Designing a nanobody against an acyl carrier protein

The target, acyl carrier protein from Siphonobacter: MKTSVNHLISSLKKLLNKSFYVYSSVRLNHSFKKDYGLTYQELCELTNELEHLTGQEIAEPSLRSIDTVGDLINAFRSAPLPLQATAVSVPLR

The starting nanobody (both chains are numbered sequentially): QVQLQESGGGLVQAGGSLRLSCAASGSDVSSRMLTWYRQAPGKQREWVATMYRRRFIFYASSVEGRFTLSRDNAKNTVYLQMNSLKPEDTAVYYCNLWERLRHYWGQGTQVTVSS

In silico complex, binder last:
């Protein structure tokens, strides 16, 4: 089951606020580097956390090409759910 | 508790090689994000290389082609093979594990490259 766009955006906003100290609004055309000041490392940290939350894995070409919020959302909408291959399926709260 | 222990630093001549190790306990490195950083005196900490879970490895442009990450799952250890070392690679090297919104750091290992 794919995670809803609204759930992804809500989780993303929470992570940006709490863990990366980004307090602005989140818009699909915002660049993680240019608009939020994230390094590529921080984008990978953010993406890794979203993968844990959703149980999904982002393909390497998609991860490498993410620049905007829209790119991230599209990457997750396209990703399969290979739970047995990547993570314990029971999330921690 | 997650703990990281770095080893393998030392003094080496330019052009030489070193292999750094980051042994982890309390977390499985293959399912997490493990990153090497370095910090030279008077400079900000610099990203060097990342192993993203078990699939993707990324390098800073300054080390690409010279440094190689690898993993030994049985030992829960990540290695940074550093070849063709230059004096500008001189720094304290730190490994970092990102897990559940937290950074875990080792104590650092000194790498000194003489000209």
């Amino acid at each position: 089951m794919k995670t809803s766009v609204n759930h992804l955006i809500s989780s993303l906003k929470k992570l940006l606020n709490k863990s990366f100290y980004v307090y602005s609004s989140v818009r699909l055309n915002h660049s993680f580097k240019k608009d939020y000041g994230l390094t590529y490392q921080e984008l990978c940290e953010l993406t890794n956390e979203l993968e844990h939350l959703t149980g999904q894995e982002i393909a390497e070409p998609s991860l490498r090409s993410i620049d905007t919020v829209g790119d991230l959302i599209n990457a997750f909408r396209s990703a399969p759910l290979p739970l047995q291959a990547t993570a314990v399926s029971v999330p921690l709260r | 508790q997650v703990q990281l222990q770095e080893s393998g630093g030392g003094l080496v001549q330019a052009g030489g090689s070193l292999r750094l190790s980051c042994a982890a306990s309390g977390s499985d490195v293959s399912s997490r994000m493990l990153t090497w950083y370095r910090q030279a005196p008077g400079k900000q900490r610099e990203w060097v290389a990342t192993m993203y879970r078990r699939r993707f490895i990324f390098y800073a442009s300054s080390v690409e082609g010279r440094f190689t990450l690898s993993r030994d799952n049985a030992k829960n250890t990540v290695y940074l093979q550093m070849n063709s070392l230059k004096p500008e690679d001189t720094a304290v090297y730190y490994c970092n594990l990102w897990e559940r919104l937290r950074h875990y750091w080792g104590q650092g290992t000194q790498v000194t490259v003489s000209s």

Every structure and effect described here is a computer prediction rather than a measurement.

1. Q: True or false: with tryptophan 98 to phenylalanine and glutamate 99 to aspartate, both in CDR3, predicted binding falls below that of the starting design. A: False; it improves, and both substitutions are kept. The starting design has no reliable placement on the target. Now the binder's Phe98 rests against the target's Glu45, while Asp99 finds no lasting partner. Smaller side chains may fit more easily, but their separate effects are unresolved here.

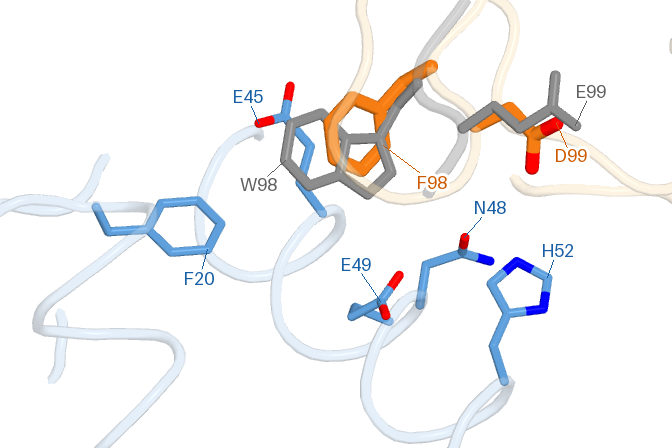
Tryptophan 98 to phenylalanine and glutamate 99 to aspartate near target Glu45, Glu49 and His52, with old side chains gray, new ones orange and target residues blue. Each close-up shows one of several predicted models, with close polar atoms joined by dashes; a bond that most other predictions lack is treated as absent in the text.

2. Q: Is the variant with methionine 33 to leucine in CDR1 and arginine 100 to tyrosine in CDR3 predicted to be the better binder? A: Yes, by far, and both carry forward. Leu33 keeps methionine's contacts with the target's Cys44, Glu45 and Asn48. Arg100 only grazed target Glu49, whereas Tyr100 hydrogen-bonds to it through the backbone and both leans on and hydrogen-bonds to target His52. The binder's Arg53 also gains bonds to Asn48, and Arg55 takes over its salt bridge to Glu57. Tyrosine looks the likelier contributor, though neither substitution is tested alone.

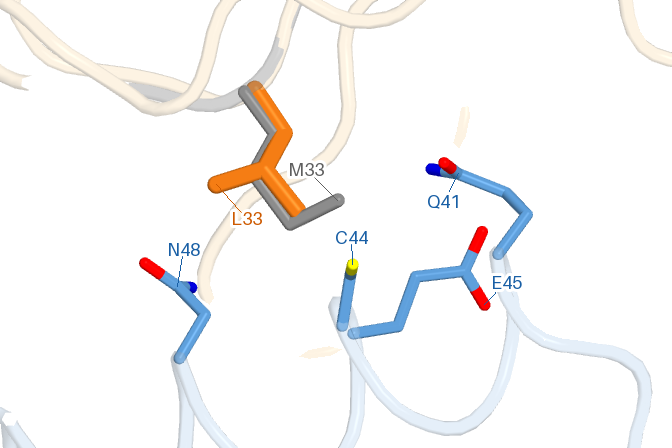
Methionine 33 to leucine beside target Gln41, Cys44, Glu45 and Asn48.

3. Q: Are arginine 55 to glycine in CDR2 and tyrosine 100 to arginine expected to increase affinity? A: No; a large decrease is expected, with no dependable pose. Glycine cannot replace Arg55's salt bridges to the target's Glu51 and Glu57, and position 100 loses the ring that lay against His52. Either loss could matter.

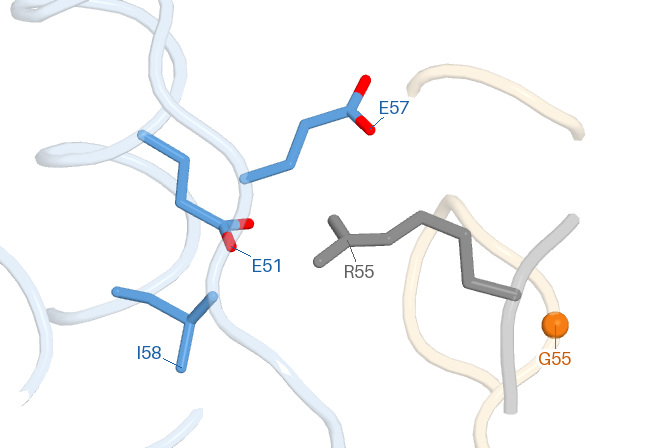
Arginine 55 to glycine with target Glu51, Glu57 and Ile58.

4. Q: True or false: with leucine 33 to methionine and threonine 35 to tyrosine in CDR1, predicted binding is weaker than for the best design so far. A: True, much weaker, and the binder has no clear placement. Thr35 had hydrogen-bonded to the target's Gln41. Methionine sat at position 33 earlier with the same contacts as leucine, so suspicion falls on the bulky tyrosine.

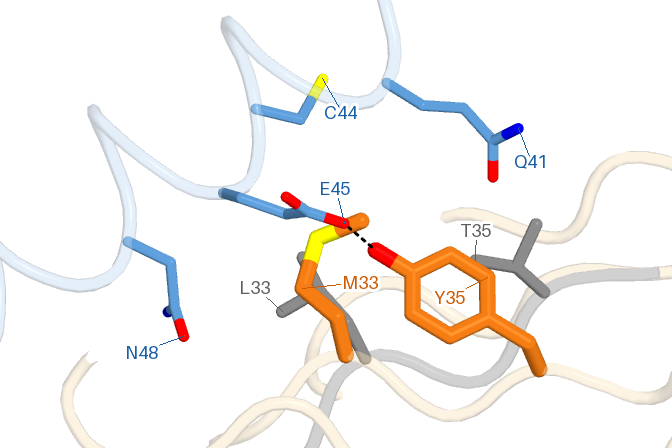
Leucine 33 to methionine and threonine 35 to tyrosine near target Gln41, Cys44, Glu45 and Asn48.

5. Q: Is the variant with tyrosine 52 to leucine in CDR2 and aspartate 99 to histidine predicted to bind better? A: No, far worse, with no trustworthy pose. Tyr52 had lain against the target's Cys44, Asn48, Glu51 and Leu63, hydrogen-bonding to Glu51 and the Asn48 backbone. Leucine's side chain cannot form such bonds. Asp99, by this stage bonded to target Asn48 and His52, is lost too, so the blame cannot be divided.

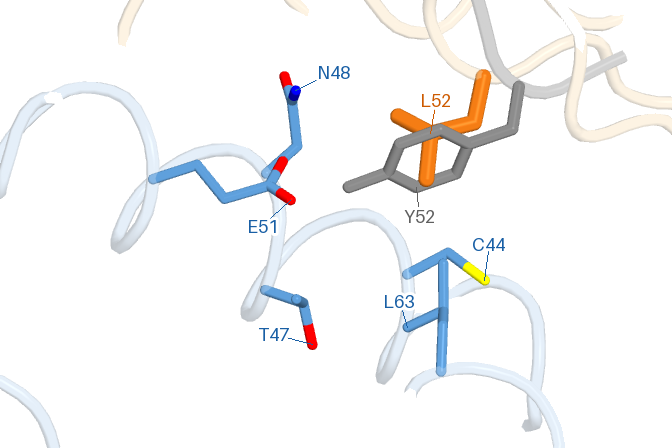
Tyrosine 52 to leucine among target Cys44, Thr47, Asn48, Glu51 and Leu63.

6. Q: Is phenylalanine 98 to tryptophan expected to increase affinity? A: No; a large decrease is expected. Trp98 keeps phenylalanine's contacts with the target's Glu45 and Glu49, reaches Phe20 and adds a hydrogen bond to Glu49. Elsewhere, however, the binder's Ile57 loses its bond to Arg64, Phe58 leaves Leu63, and Asp99 lets go of Asn48. The larger ring seems to gain locally by shifting the rest of the interface.

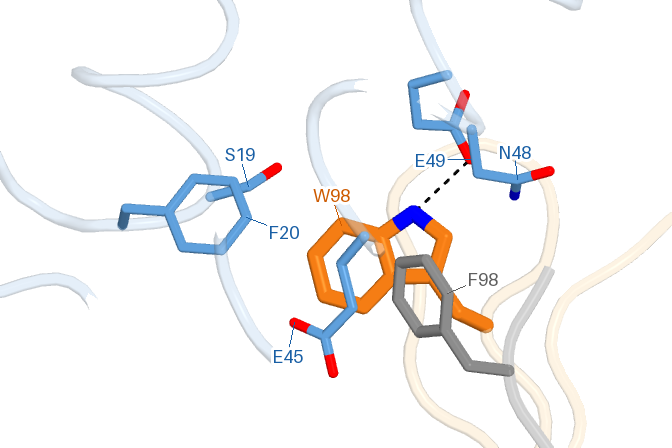
Phenylalanine 98 to tryptophan near target Phe20, Glu45 and Glu49.

7. Q: True or false: with threonine 50 to tyrosine in CDR2 and aspartate 99 to tyrosine, predicted binding weakens. A: True, greatly, and no convincing pose remains. Thr50 had touched and hydrogen-bonded to the target's Gln41, while Asp99 bonded to Asn48 and His52. Large rings may crowd either site. Removing Asp99's negative charge from beside target Glu49 brings no net benefit in this pair.

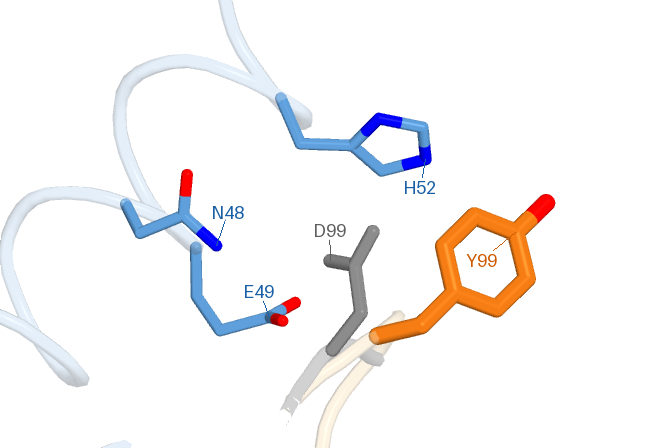
Aspartate 99 to tyrosine beside target Asn48, Glu49 and His52.

8. Q: Is the variant with leucine 33 to isoleucine and phenylalanine 58 to tryptophan in CDR2 predicted to bind better? A: No, far worse, and its placement is uncertain. Leu33 had fitted against the target's Cys44, Glu45 and Asn48, and Phe58 against Tyr40, Cys44, Leu63 and Arg64. Both replacements remain hydrophobic, so shape is the likely problem: earlier branching at 33, a wider ring at 58, or both.

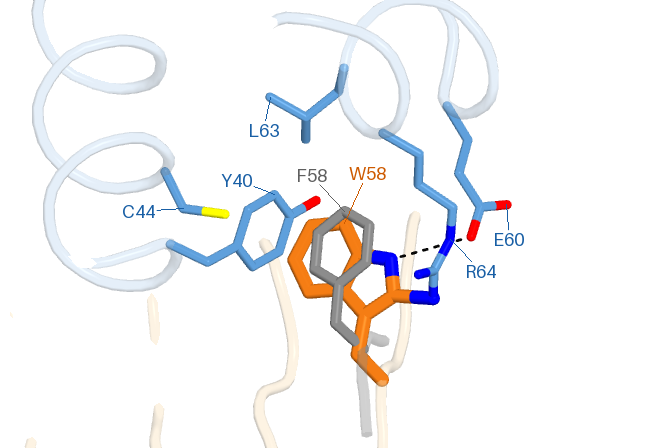
Phenylalanine 58 to tryptophan among target Tyr40, Cys44, Leu63 and Arg64.

9. Q: Are arginine 53 to tyrosine in CDR2 and tyrosine 100 to histidine expected to increase affinity? A: No; a steep drop is expected, without a reliable pose. Arg53 had bonded to the target's Asn48 and formed a salt bridge with Glu51, which neutral tyrosine cannot do. The shorter histidine may also fail to meet target His52 as Tyr100 did.

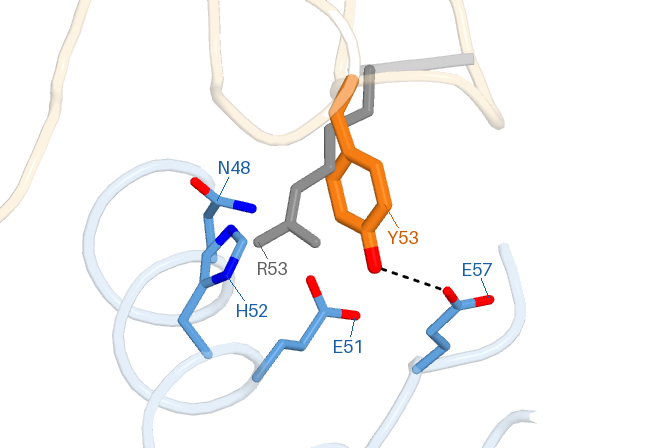
Arginine 53 to tyrosine near target Asn48, Glu51, His52 and Glu57.

10. Q: True or false: with phenylalanine 98 to lysine, predicted binding weakens. A: True, by a wide margin, and the binder has no settled position. A positive charge might seem ideal beside the target's Glu45 and Glu49. But glutamates also have nonpolar stems, and Phe98's flat ring probably covers them better than a flexible lysine can.

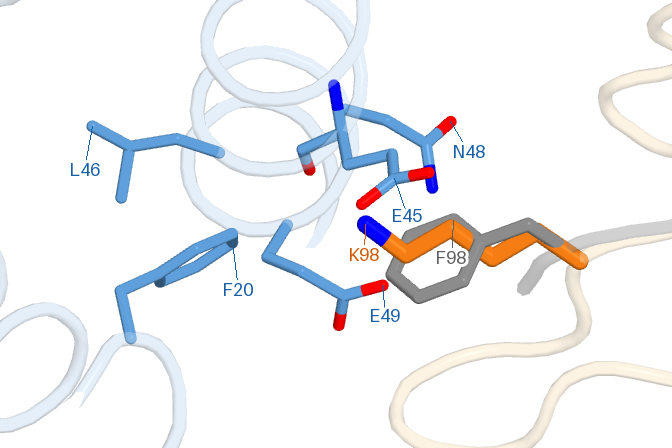
Phenylalanine 98 to lysine, overlaid on the earlier design's pose, near target Phe20, Glu45 and Glu49.

11. Q: Is the variant with leucine 101 to methionine in CDR3 predicted to bind better? A: No, worse. Both side chains touch the target's Leu15, Ser19 and Glu49, and the backbone hydrogen bond to Glu49 survives. The contacts do not explain the decline, though methionine's greater flexibility could play a part.

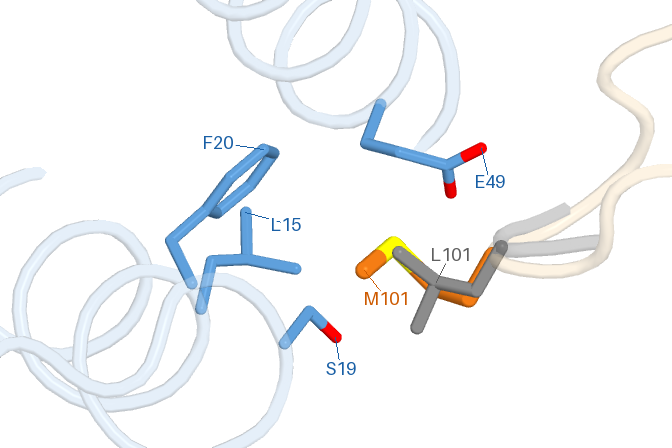
Leucine 101 to methionine beside target Leu15, Ser19, Phe20 and Glu49.

12. Q: Are arginine 54 to serine and isoleucine 57 to threonine, both in CDR2, expected to increase affinity? A: Yes, an increase is expected, and both join the best design so far. Position 54 has no persistent target contact before or after, and Thr57 keeps isoleucine's backbone hydrogen bond to target Arg64. These contacts leave the gain unexplained.

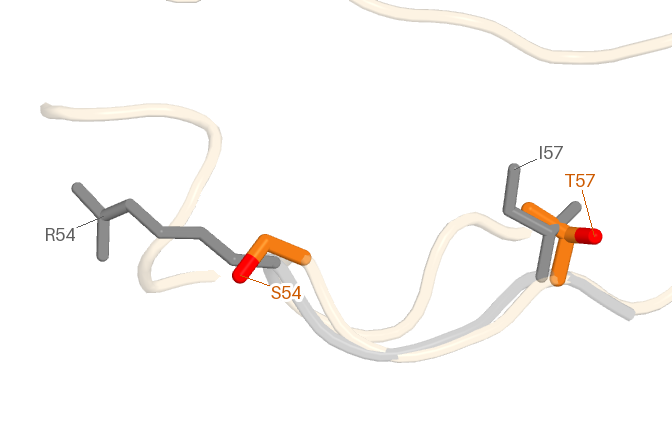
Isoleucine 57 to threonine and arginine 54 to serine, with no target residue near enough to draw.

13. Q: True or false: with serine 31 to isoleucine in CDR1, predicted binding weakens. A: False; it strengthens, and Ile31 is kept. Neither residue holds on to the target, but the neighboring Arg32 gains a hydrogen bond to target Asn48, a salt bridge with Glu51 and contact with His52. Some contacts lapse, including the binder's Thr50 bond to Gln41. Isoleucine may act indirectly, settling the loop so that Arg32 can engage.

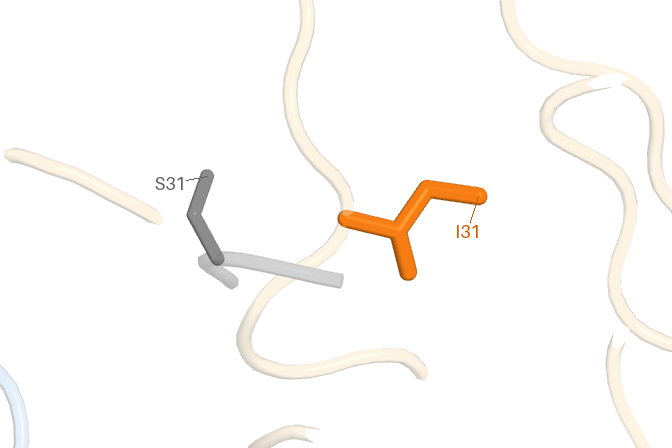
Serine 31 to isoleucine, with the old binder overlaid on the new pose and no target residue near enough to draw.

14. Q: Is the variant with aspartate 28 to glycine in CDR1 predicted to bind better? A: No, it is comparable, and Asp28 stays. Neither residue makes steady contact with the target, which fits a position outside the interface.

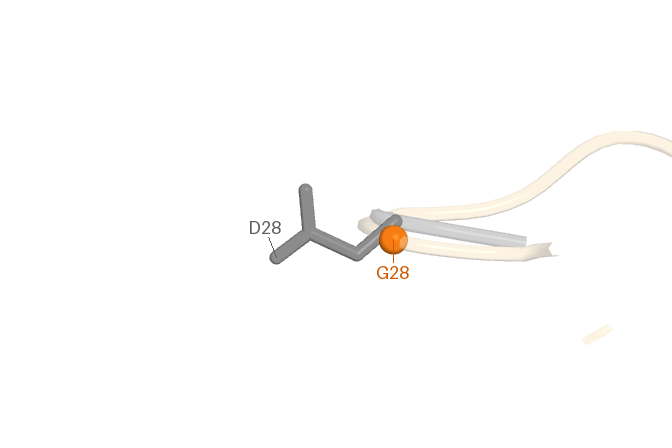
Aspartate 28 to glycine, with no target residue near enough to draw.

15. Q: Is phenylalanine 98 to lysine, now made on the updated design, expected to increase affinity? A: No; a large decrease is again expected. This time Lys98 does form a salt bridge with the target's Glu45, but phenylalanine's contact with Glu49 is gone. Although the binder's Arg53 gains a salt bridge to Glu57, Arg32 loses His52 and Glu57, and Leu33 leaves Cys44. Charge pairing apparently cannot replace the ring's fit.

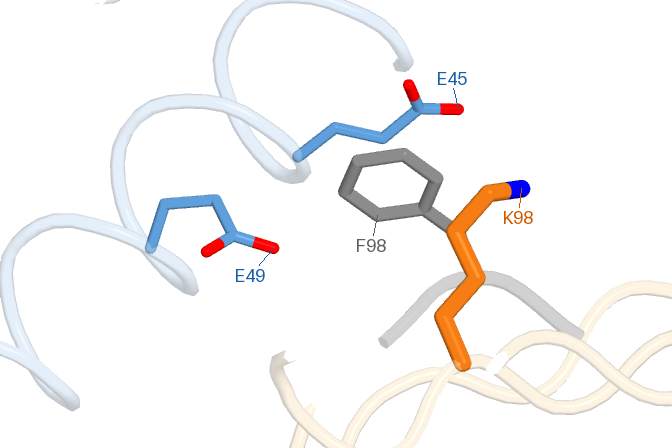
Phenylalanine 98 to lysine beside target Glu45 and Glu49.

16. Q: True or false: with arginine 53 to leucine and tyrosine 100 to phenylalanine, predicted binding weakens. A: True, it binds less well in the model. Arg53 had a salt bridge to the target's Glu51 and a hydrogen bond to the Ile58 backbone, and Leu53 merely brushes both. Phe100 keeps the backbone bond to Glu49 and the contact with target His52, but lacks the hydroxyl to bond to it. Both substitutions remove polar links, so either may be responsible.

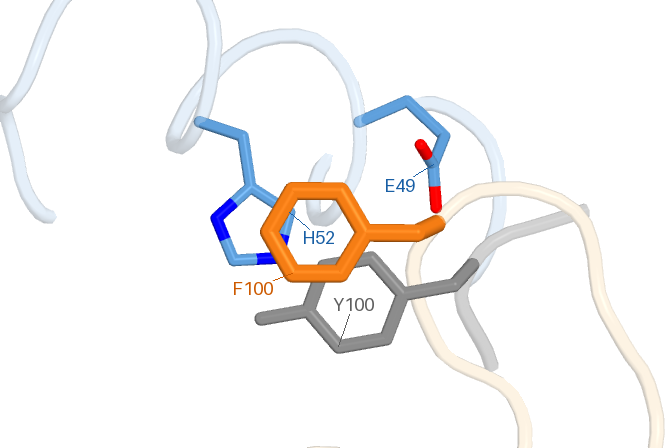
Tyrosine 100 to phenylalanine beside target Glu49 and His52.

The best design overall comes from step 13, with a confidently modelled interface and far better predicted binding than the start. It carries Ile31, Leu33, Ser54, Thr57, Phe98, Asp99 and Tyr100.

Its sequence: QVQLQESGGGLVQAGGSLRLSCAASGSDVSIRLLTWYRQAPGKQREWVATMYRSRFTFYASSVEGRFTLSRDNAKNTVYLQMNSLKPEDTAVYYCNLFDYLRHYWGQGTQVTVSS

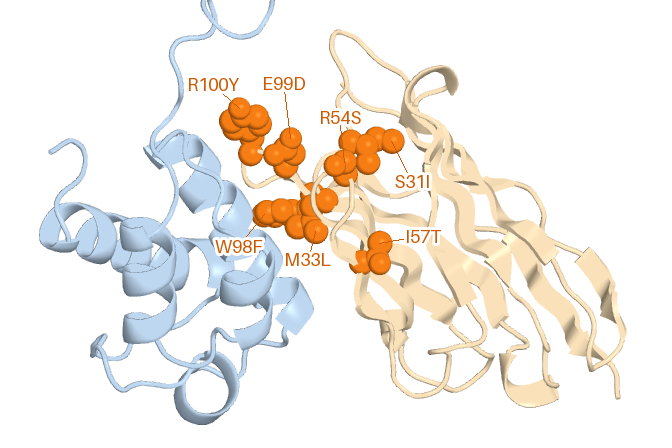
The whole final complex, with the target pale blue, the binder pale orange and side chains that differ from the start as orange spheres.

What does this target want? The predictions favor a binder that covers its helical stretch from Tyr40 to His52 with closely fitted side chains. The clearest preferences are phenylalanine at binder position 98, over target Glu45 and Glu49, and leucine at 101, against Leu15. Isoleucine at 31 is also favored, apparently indirectly.

Support for the rest comes from modelled contacts and paired substitutions. The binder's Tyr52 and Tyr100 combine rings with hydrogen bonds, to Glu51 and His52 respectively, and the short Asp99 bonds to Asn48 and His52. Arg32 and Arg53 supply positive charge to the acidic patch around Glu51 and Glu57. Leu33, Phe56 and Phe58 provide nonpolar cover across Tyr40, Cys44 and Leu63, while small threonines at 35 and 50 join framework Tyr37 and Trp47 around Gln41.

The predictions argue against tryptophan or lysine at 98, methionine at 101 and, less certainly, bulkier rings at 35, 50, 58 and 99 or losing the polar groups at 52, 53 and 100. An added hydrogen bond or salt bridge is not favored when it comes at the cost of the surrounding fit.